Biochemist: The target is the cell shape-determining protein MreC, from a marine sediment metagenome: MIPSLVISREPGNWFNSVIIDRGRADGVKENMAVATYYGLVGRVVSVDSHTAKVLLILDQRSAVGGMIQRSRDIGVVKGSESNYCYMEYLSHDADIKINDIVITSGLGSIFPKGIKIGRVVGVEKEKHALFQDVLIRPEVDFTKLEEVFVVKKPE

The starting design is a 91-residue minibinder: DDDDDDDDKKIKKVAQRVLTLVVILKHQGPSEEEQEKKFRKLLKDNSGLSDEEIDVVVDFALDFINGGGDDKPKEFFNDLVNLMRFFYDSQ

A model of the two together, with the target as the first chain:
Amino acid sequence: MIPSLVISREPGNWFNSVIIDRGRADGVKENMAVATYYGLVGRVVSVDSHTAKVLLILDQRSAVGGMIQRSRDIGVVKGSESNYCYMEYLSHDADIKINDIVITSGLGSIFPKGIKIGRVVGVEKEKHALFQDVLIRPEVDFTKLEEVFVVKKPE
Amino acid sequence: DDDDDDDDKKIKKVAQRVLTLVVILKHQGPSEEEQEKKFRKLLKDNSGLSDEEIDVVVDFALDFINGGGDDKPKEFFNDLVNLMRFFYDSQ
């Protein structure tokens, strides 16, 4: 883990990315996961010598493999350019409940399994749909993001 | 009802996992070699398909991610389910 401080935010678009005060000189690499004690923040998308840019899970370009901790149903957590994320492609038959905890599934190549993402606050089921969409409130308060850590890749 | 419903649930569960991986990798943008490795492992661990059948499913998934066609995840899911049904029915 590489402890880091947020030193910059995009004006007017606090849900896109942040700059941290750790970079290549500190062992930060692209596609490393970034988290706080409370949960997942995002991933590193560019790295300078002493700083790095982190794409937040709130950004529409972010896709994180997620899992409902209780039922182990898997889906994709996508940013919505707001205080919420959507978990998509959950089976229509999955039993999803308000306040279910969502964690990283480990599916994909970036996010290790078991990092808390947030909690279910809404469920959208369309009649005859293949999938249901689930509204997630992240555990991390992105408006007060100051201290984060970069998670080194396994190996 | 009995065995048919259970087989269909297993096929759809694997297909749903393949679809989620497709969407994730499309956003994350790893090399095609890394994509293939991930799909092959998922299918080996979960599908019960032969190595030759896995080759076909992997190619199908890679074509969806890297091909120039329409981005229609629901059609991909349905096509994948039908492909897997064909493989299991042929055994």

How does it sit?

Structural biologist: All structures and outcomes here are computed, not measured. The binder's first helix lies across target strands and loops, with Thr20, Val23 and Ile24 around the target's Val76. Binder Gln16, Gln28 and, from helix 2, Lys38 hydrogen-bond to the target's backbone. Helix 4 meets target Tyr89, Leu130 and Phe131.

Biochemist: We begin with the binder mutations Q16M, L21Q, I24H and E34L. Gln16 bonds to target Ile74 and Tyr89, Leu21 and Ile24 touch target Leu107, and Glu34 grazes target Ser109. Should the set enhance or reduce affinity?

Structural biologist: It is expected to reduce it greatly. No reliable pose emerges, perhaps because hydrogen bonds and nonpolar packing are disturbed together. The start remains the incumbent, the best design so far, on which each round builds.

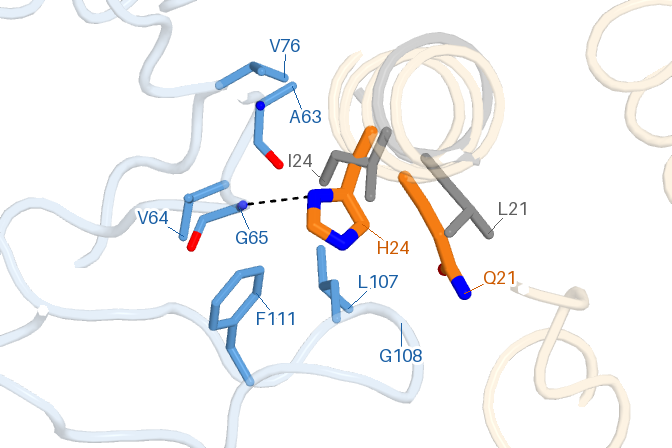
I24H and L21Q near target Val76 and Leu107, with old side chains gray, new ones orange and target residues blue. These views use one predicted model apiece and draw its polar contacts as dashes; the description keeps to bonds found in a majority of the models.

Biochemist: L21F, I24K and L42F change three neighbors of target Leu107, with Ile24 also covering target Val64, Gly65 and Val76. Good idea or bad?

Structural biologist: Bad: predicted binding drops steeply, and the binder cannot be placed with confidence. Burying lysine's charge in that nonpolar patch is a plausible cause.

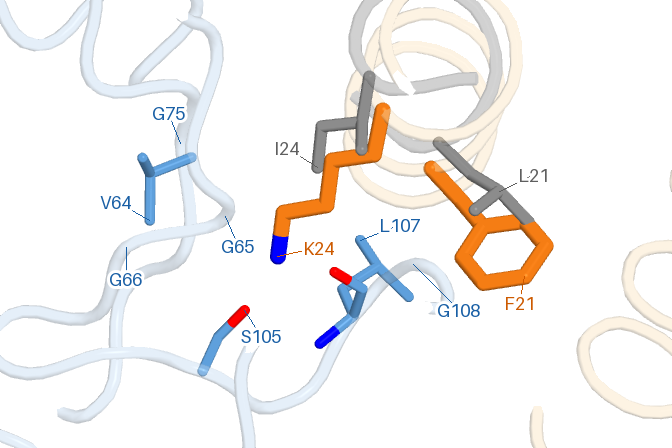
I24K and L21F, overlaid on the earlier pose, near target Val64, Gly65 and Leu107.

Biochemist: Take T20V, Q28D and F77Y. Thr20 rests on target Gly75, Val76 and Leu107, Gln28 bonds to target Ser109's backbone, and Phe77 meets target Leu130 and Phe131. Does binding strengthen?

Structural biologist: Yes, in the prediction, and this becomes the incumbent. Val20 trades target Leu107 for Ile74, Asp28 adds a bond to Ser109's side chain, and Tyr77 keeps the same partners. Both valine's nonpolar surface and aspartate's extra bond may contribute.

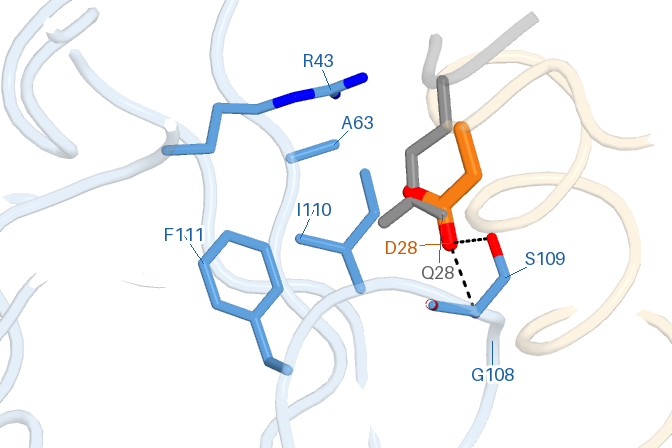
Q28D beside target Ser109 and Ile110.

Biochemist: Next come I24H, D28Q and K38T. Ile24 touches target Gly65 and Leu107, while Asp28 and Lys38 bond to target Ser109 and Gly108, respectively. Plainly, help or harm?

Structural biologist: Severe predicted harm. His24 bonds to the target's backbone, but Gln28 leaves Ser109 for target Arg43 and Ala63, and Thr38 hardly reaches Gly108. The new bonds may not repay burying a polar ring and releasing that loop.

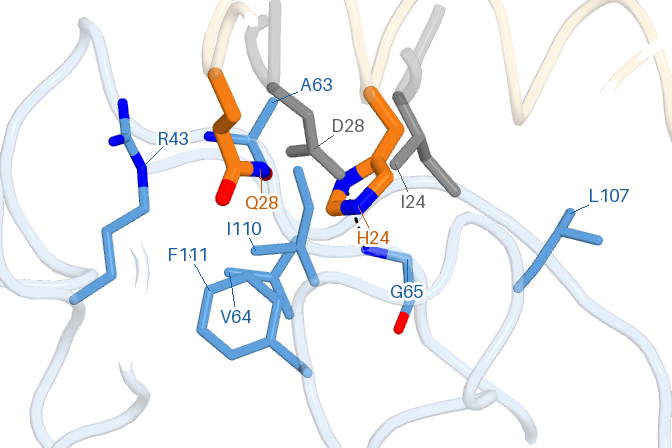
D28Q and I24H near target Arg43, Ala63 and Gly65.

Biochemist: Consider L19I, L21D and E34R. Leu19 lies against target Tyr89 and Phe131; Leu21 and Glu34 skim the target loop around Gly108. Is this an improvement?

Structural biologist: No, a predicted step backward. Ile19 loses Phe131, Asp21 meets target Leu107, and binder Asp28 and Lys38 each lose a loop bond. Isoleucine's shape and a charge beside leucine could both be costly.

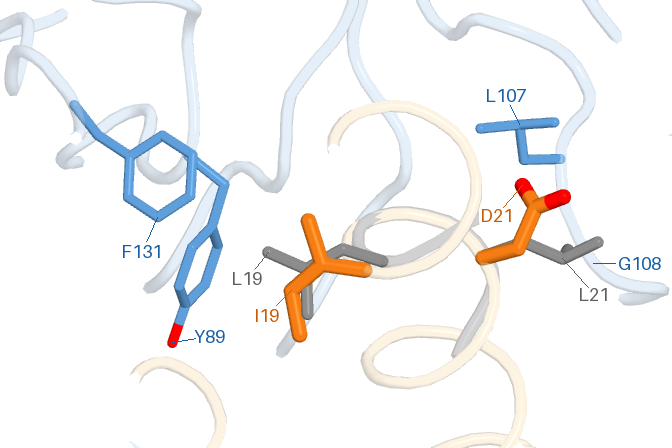
L19I and L21D with target Tyr89, Leu107 and Phe131.

Biochemist: In D5E, R17H, K38E and D55E, Arg17 touches target Ile74, Lys38 bonds to target Gly108, and neither aspartate has a lasting target contact. Enhancing or reducing?

Structural biologist: Expected to be neither, so the incumbent stays. His17 keeps Ile74 and Glu38 touches Gly108 without bonding. Binder Asp28 loses its bonds to target Ser109, so the contacts don't explain the tie.

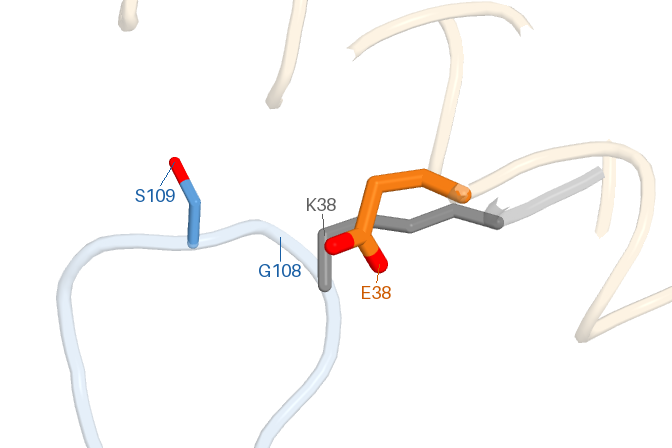
K38E beside target Gly108 and Ser109.

Biochemist: What about R17H, D28E and K37R? Arg17 sits on target Ile74, Asp28 bonds to target Ser109, and Lys37 stays off the interface. Good or bad for binding?

Structural biologist: Good: predicted affinity rises, and all three carry forward. His17 retains Ile74, while Glu28 keeps the Ser109 bonds and adds packing on target Gly108. Glutamate's longer reach may suit the loop, though its effect isn't isolated.

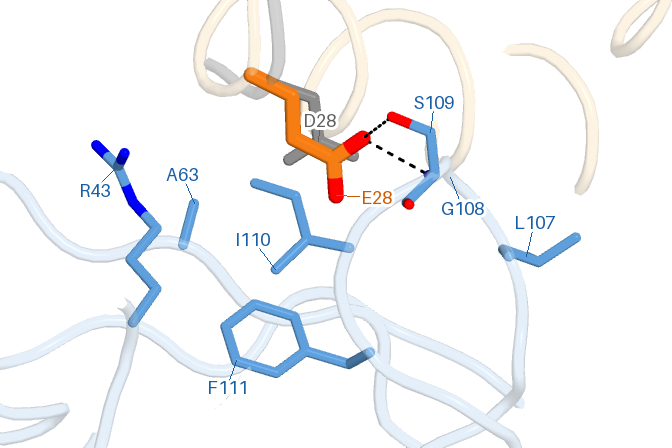
D28E with target Gly108, Ser109 and Ile110.

Biochemist: H17R, H27A and K38E replace residues touching target Ile74, Ala63 and Gly108, respectively. Do they strengthen binding?

Structural biologist: No, modelled binding stays about the same, and none is kept. Each retains that partner, although Glu38 lacks lysine's hydrogen bond, which suggests that bond is dispensable.

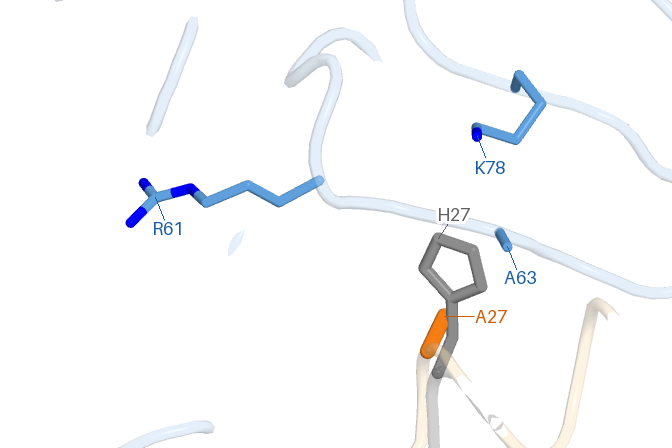
H27A near target Arg61, Ala63 and Lys78.

Biochemist: Now K10Q, H27A, E34T and V56K. His27 touches target Ala63, Glu34 brushes target Ser109, and the others lie outside the interface. Do these help or harm?

Structural biologist: They are predicted to help, giving a new incumbent. Ala27 and Thr34 make only glancing contacts, while binder Leu25 now settles on target Gly108. The helix may seat better, but the contacts single out no mutation.

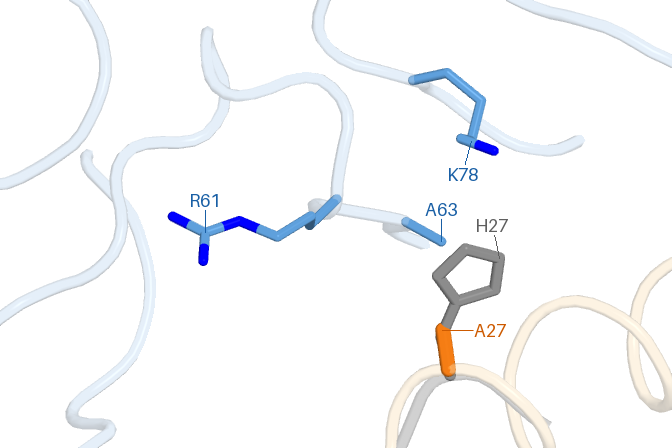
H27A with target Arg61, Ala63 and Lys78.

Biochemist: For H17Y, A27E, K74R and Y77K, His17 meets target Ile74, Ala27 grazes target Arg43 and Ala63, and binder Lys74 and Tyr77 share target Leu130. Any improvement?

Structural biologist: No, a large predicted setback. Tyr17 and Arg74 keep their partners and Glu27 touches Ala63, but Lys77 loses Leu130, retaining only target Phe131. That hydrophobic pair probably prefers a ring to a charge.

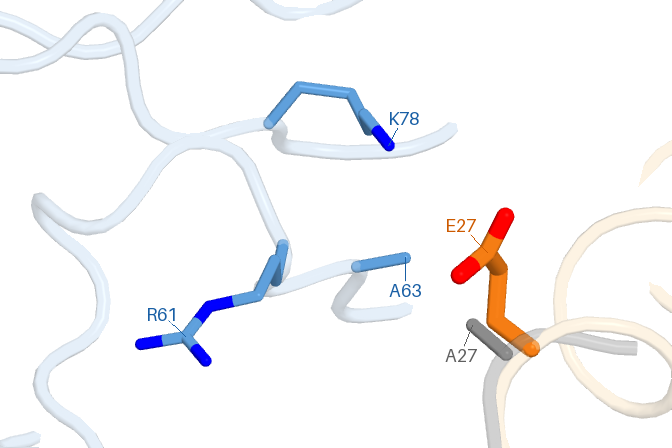
A27E near target Arg61, Ala63 and Lys78.

Biochemist: Then Q16I, L19A and K38T. Gln16 bonds to the target backbone at Ile74 and Tyr89, Leu19 contacts target Tyr89 and Phe131, and Lys38 bonds to target Gly108. Is affinity enhanced or reduced?

Structural biologist: Expected to be sharply reduced. The pose shifts, Ile16 lies against target Ser91 and Phe131, and Ala19 and Thr38 lose steady contact. Isoleucine's side chain cannot hydrogen-bond and alanine is short, so the helix probably loses its anchors.

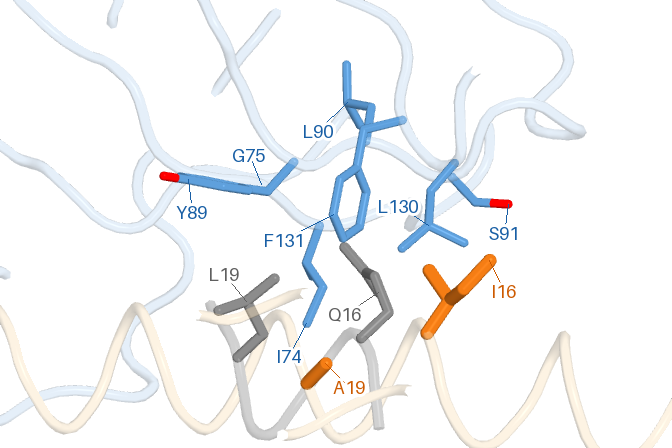
Q16I and L19A near target Ile74, Tyr89 and Phe131.

Biochemist: With V23S, A27E and E28L, Val23 rests on target Val76 and Tyr89, Ala27 skims target Ala63, and Glu28 bonds to target Ser109. Good idea or bad?

Structural biologist: Bad; computed binding drops. Ser23 keeps its neighbors and Glu27 reaches target Arg61, but Leu28 only packs, against target Arg43 and Ile110. Losing the Ser109 bonds is a likely cost.

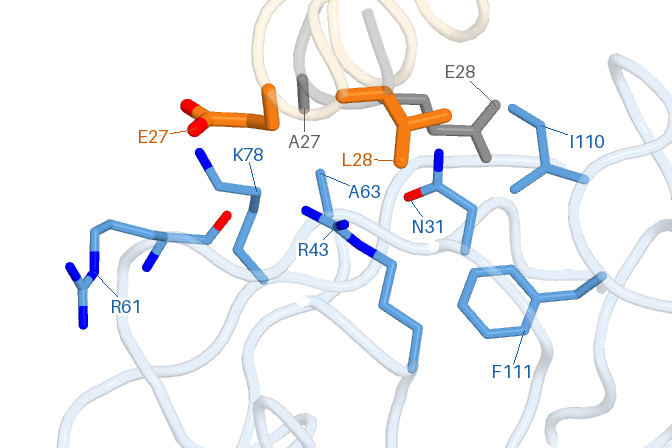
E28L and A27E near target Arg43, Arg61 and Ile110.

Biochemist: Consider L21F, P30E, P73F and K74F. Leu21 and Pro30 brush the target's Gly108 loop, Pro73 meets target Tyr89, and Lys74 meets target Leu130. Is binding stronger?

Structural biologist: No, it is predicted to weaken. Phe21 touches target Leu107, Glu30 bonds to target Ser109, and Phe73 and Phe74 both meet Tyr89. Those gains may not offset Phe74 leaving Leu130 and binder Leu25 leaving Gly108.

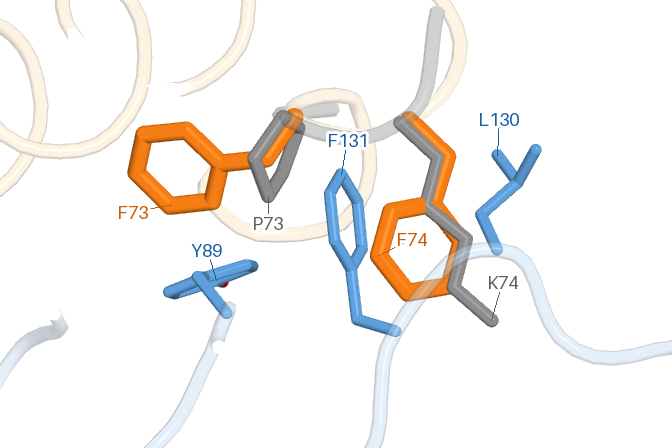
K74F and P73F with target Tyr89, Leu130 and Phe131.

Biochemist: Next are V20I, I24L and P73E. Val20 spans target Ile74 to Val76, Ile24 sits on target Gly65, and Pro73 on target Tyr89. Help or harm?

Structural biologist: Harm, by the prediction. Ile20 and Leu24 touch more of the target and Glu73 bonds to Tyr89, yet binder Leu25, Glu28 and Lys38 lose interactions with target Gly108. The reshaped side chains may prop the binder away from that loop.

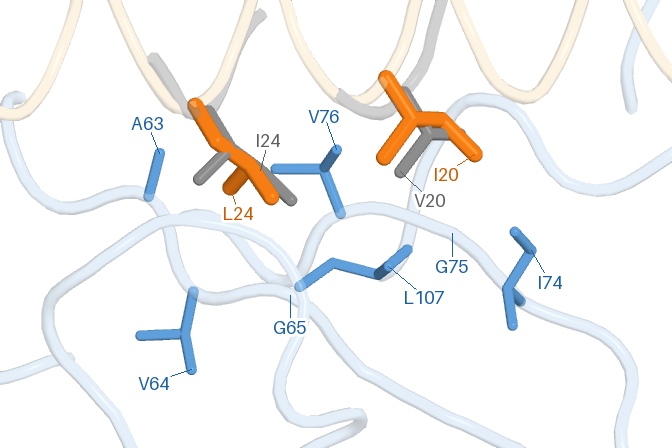
I24L and V20I over target Gly65, Gly75 and Val76.

Biochemist: In I24V, P73Y and F76L, Ile24 and Pro73 again start on target Gly65 and Tyr89, while Phe76 has no stable target partner. Does this improve on the incumbent?

Structural biologist: No, it is predicted to be roughly equal and isn't kept. Val24 lightly touches the surrounding patch, and Tyr73 keeps Tyr89. A smaller aliphatic residue seems tolerable at position 24.

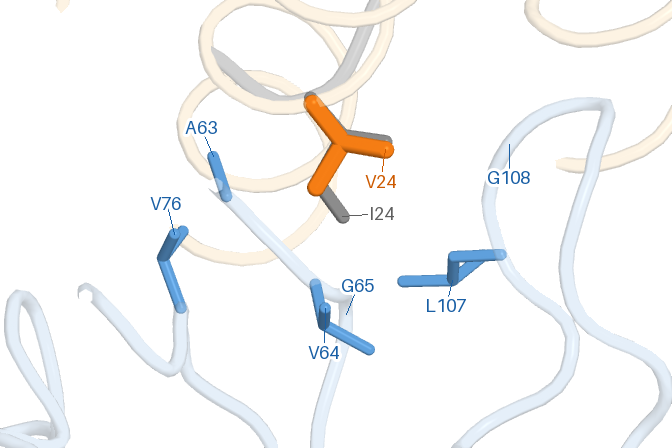
I24V near target Gly65, Val76 and Leu107.

Biochemist: Take L25Q, A27Y and Y77F. Leu25 touches target Gly108, Ala27 grazes target Arg43 and Ala63, and Tyr77 covers target Leu130 and Phe131. Enhancing or reducing?

Structural biologist: Expected to be reducing. Phe77 keeps both partners and Tyr27 bonds to target Lys78, but Gln25 disengages. Lost loop packing or extra bulk at position 27 could be responsible.

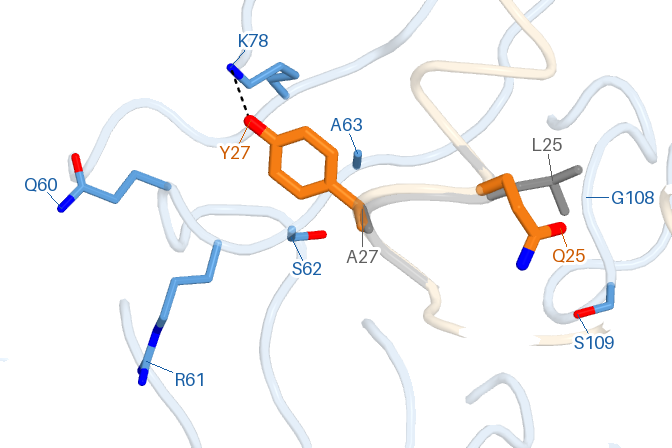
A27Y and L25Q near target Arg61, Lys78 and Gly108.

Biochemist: How about L19K, V20F and Y77L? Leu19 and Tyr77 share target Phe131, and Val20 lies over target Gly75. Good or bad?

Structural biologist: Bad: predicted binding falls a long way, with no trustworthy pose to inspect. Phenylalanine may be too large against the strand, and lysine ill suited to an aromatic patch.

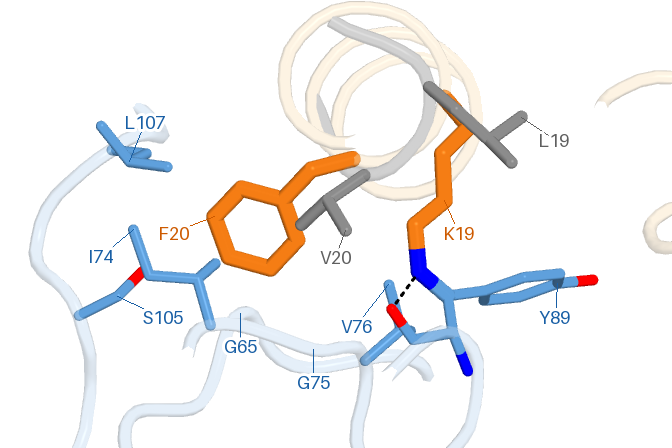
V20F and L19K near target Gly75, Val76 and Tyr89.

Biochemist: Of the residues changed by D6K, K38E and G67Y, only Lys38 steadily contacts the target, at Gly108 and Ser109. Does binding strengthen?

Structural biologist: No, computed binding holds steady, and the incumbent stays. Glu38 rests on Gly108 without a hydrogen bond, again suggesting that lysine is optional.

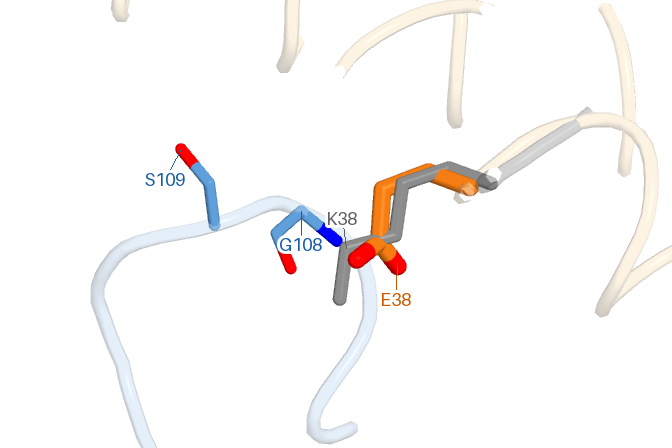
K38E next to target Gly108 and Ser109.

Biochemist: Which design is best overall?

Structural biologist: The incumbent, carrying K10Q, R17H, T20V, H27A, Q28E, E34T, K37R, V56K and F77Y. It is predicted to be far better than the start, with a confidently modelled interface: DDDDDDDDKQIKKVAQHVLVLVVILKAEGPSEETQERKFRKLLKDNSGLSDEEIDKVVDFALDFINGGGDDKPKEFYNDLVNLMRFFYDSQ

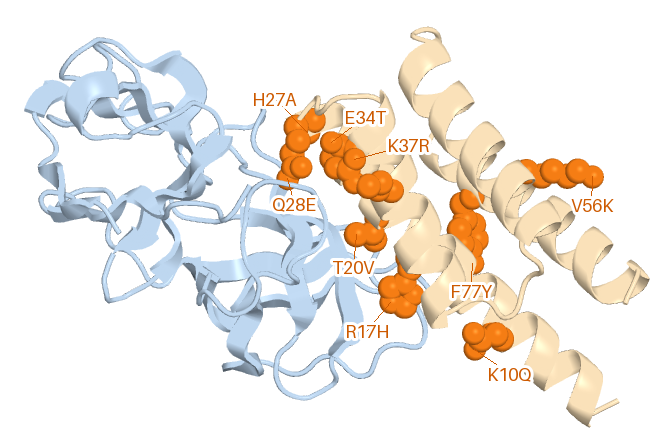
The final complex, with the target pale blue, the binder pale orange and side chains that differ from the start as orange spheres.

Biochemist: So what does this target want from a binder?

Structural biologist: The mutations came in groups, so individual preferences are inferences. The predictions favor a first helix with a nonpolar middle and hydrogen bonds on either side: Gln16 to the backbone of target Ile74 and Tyr89, and an acid at 28, preferably glutamate, to target Ser109. Between them, they favor Leu19 against target Tyr89 and Phe131, valines at 20 and 23, isoleucine or valine at 24, Leu25 on target Gly108, and alanine at 27. On helix 4, they favor an aromatic residue at 77 against target Leu130 and Phe131. Binder position 17 accepts arginine or histidine, and 38 lysine or glutamate.

They disfavor polar or charged replacements at binder positions 19, 21, 24 and 77, and anything bulkier than valine at 20. Added contacts elsewhere tend not to pay when they loosen the hold on the target loop around Gly108 and Ser109.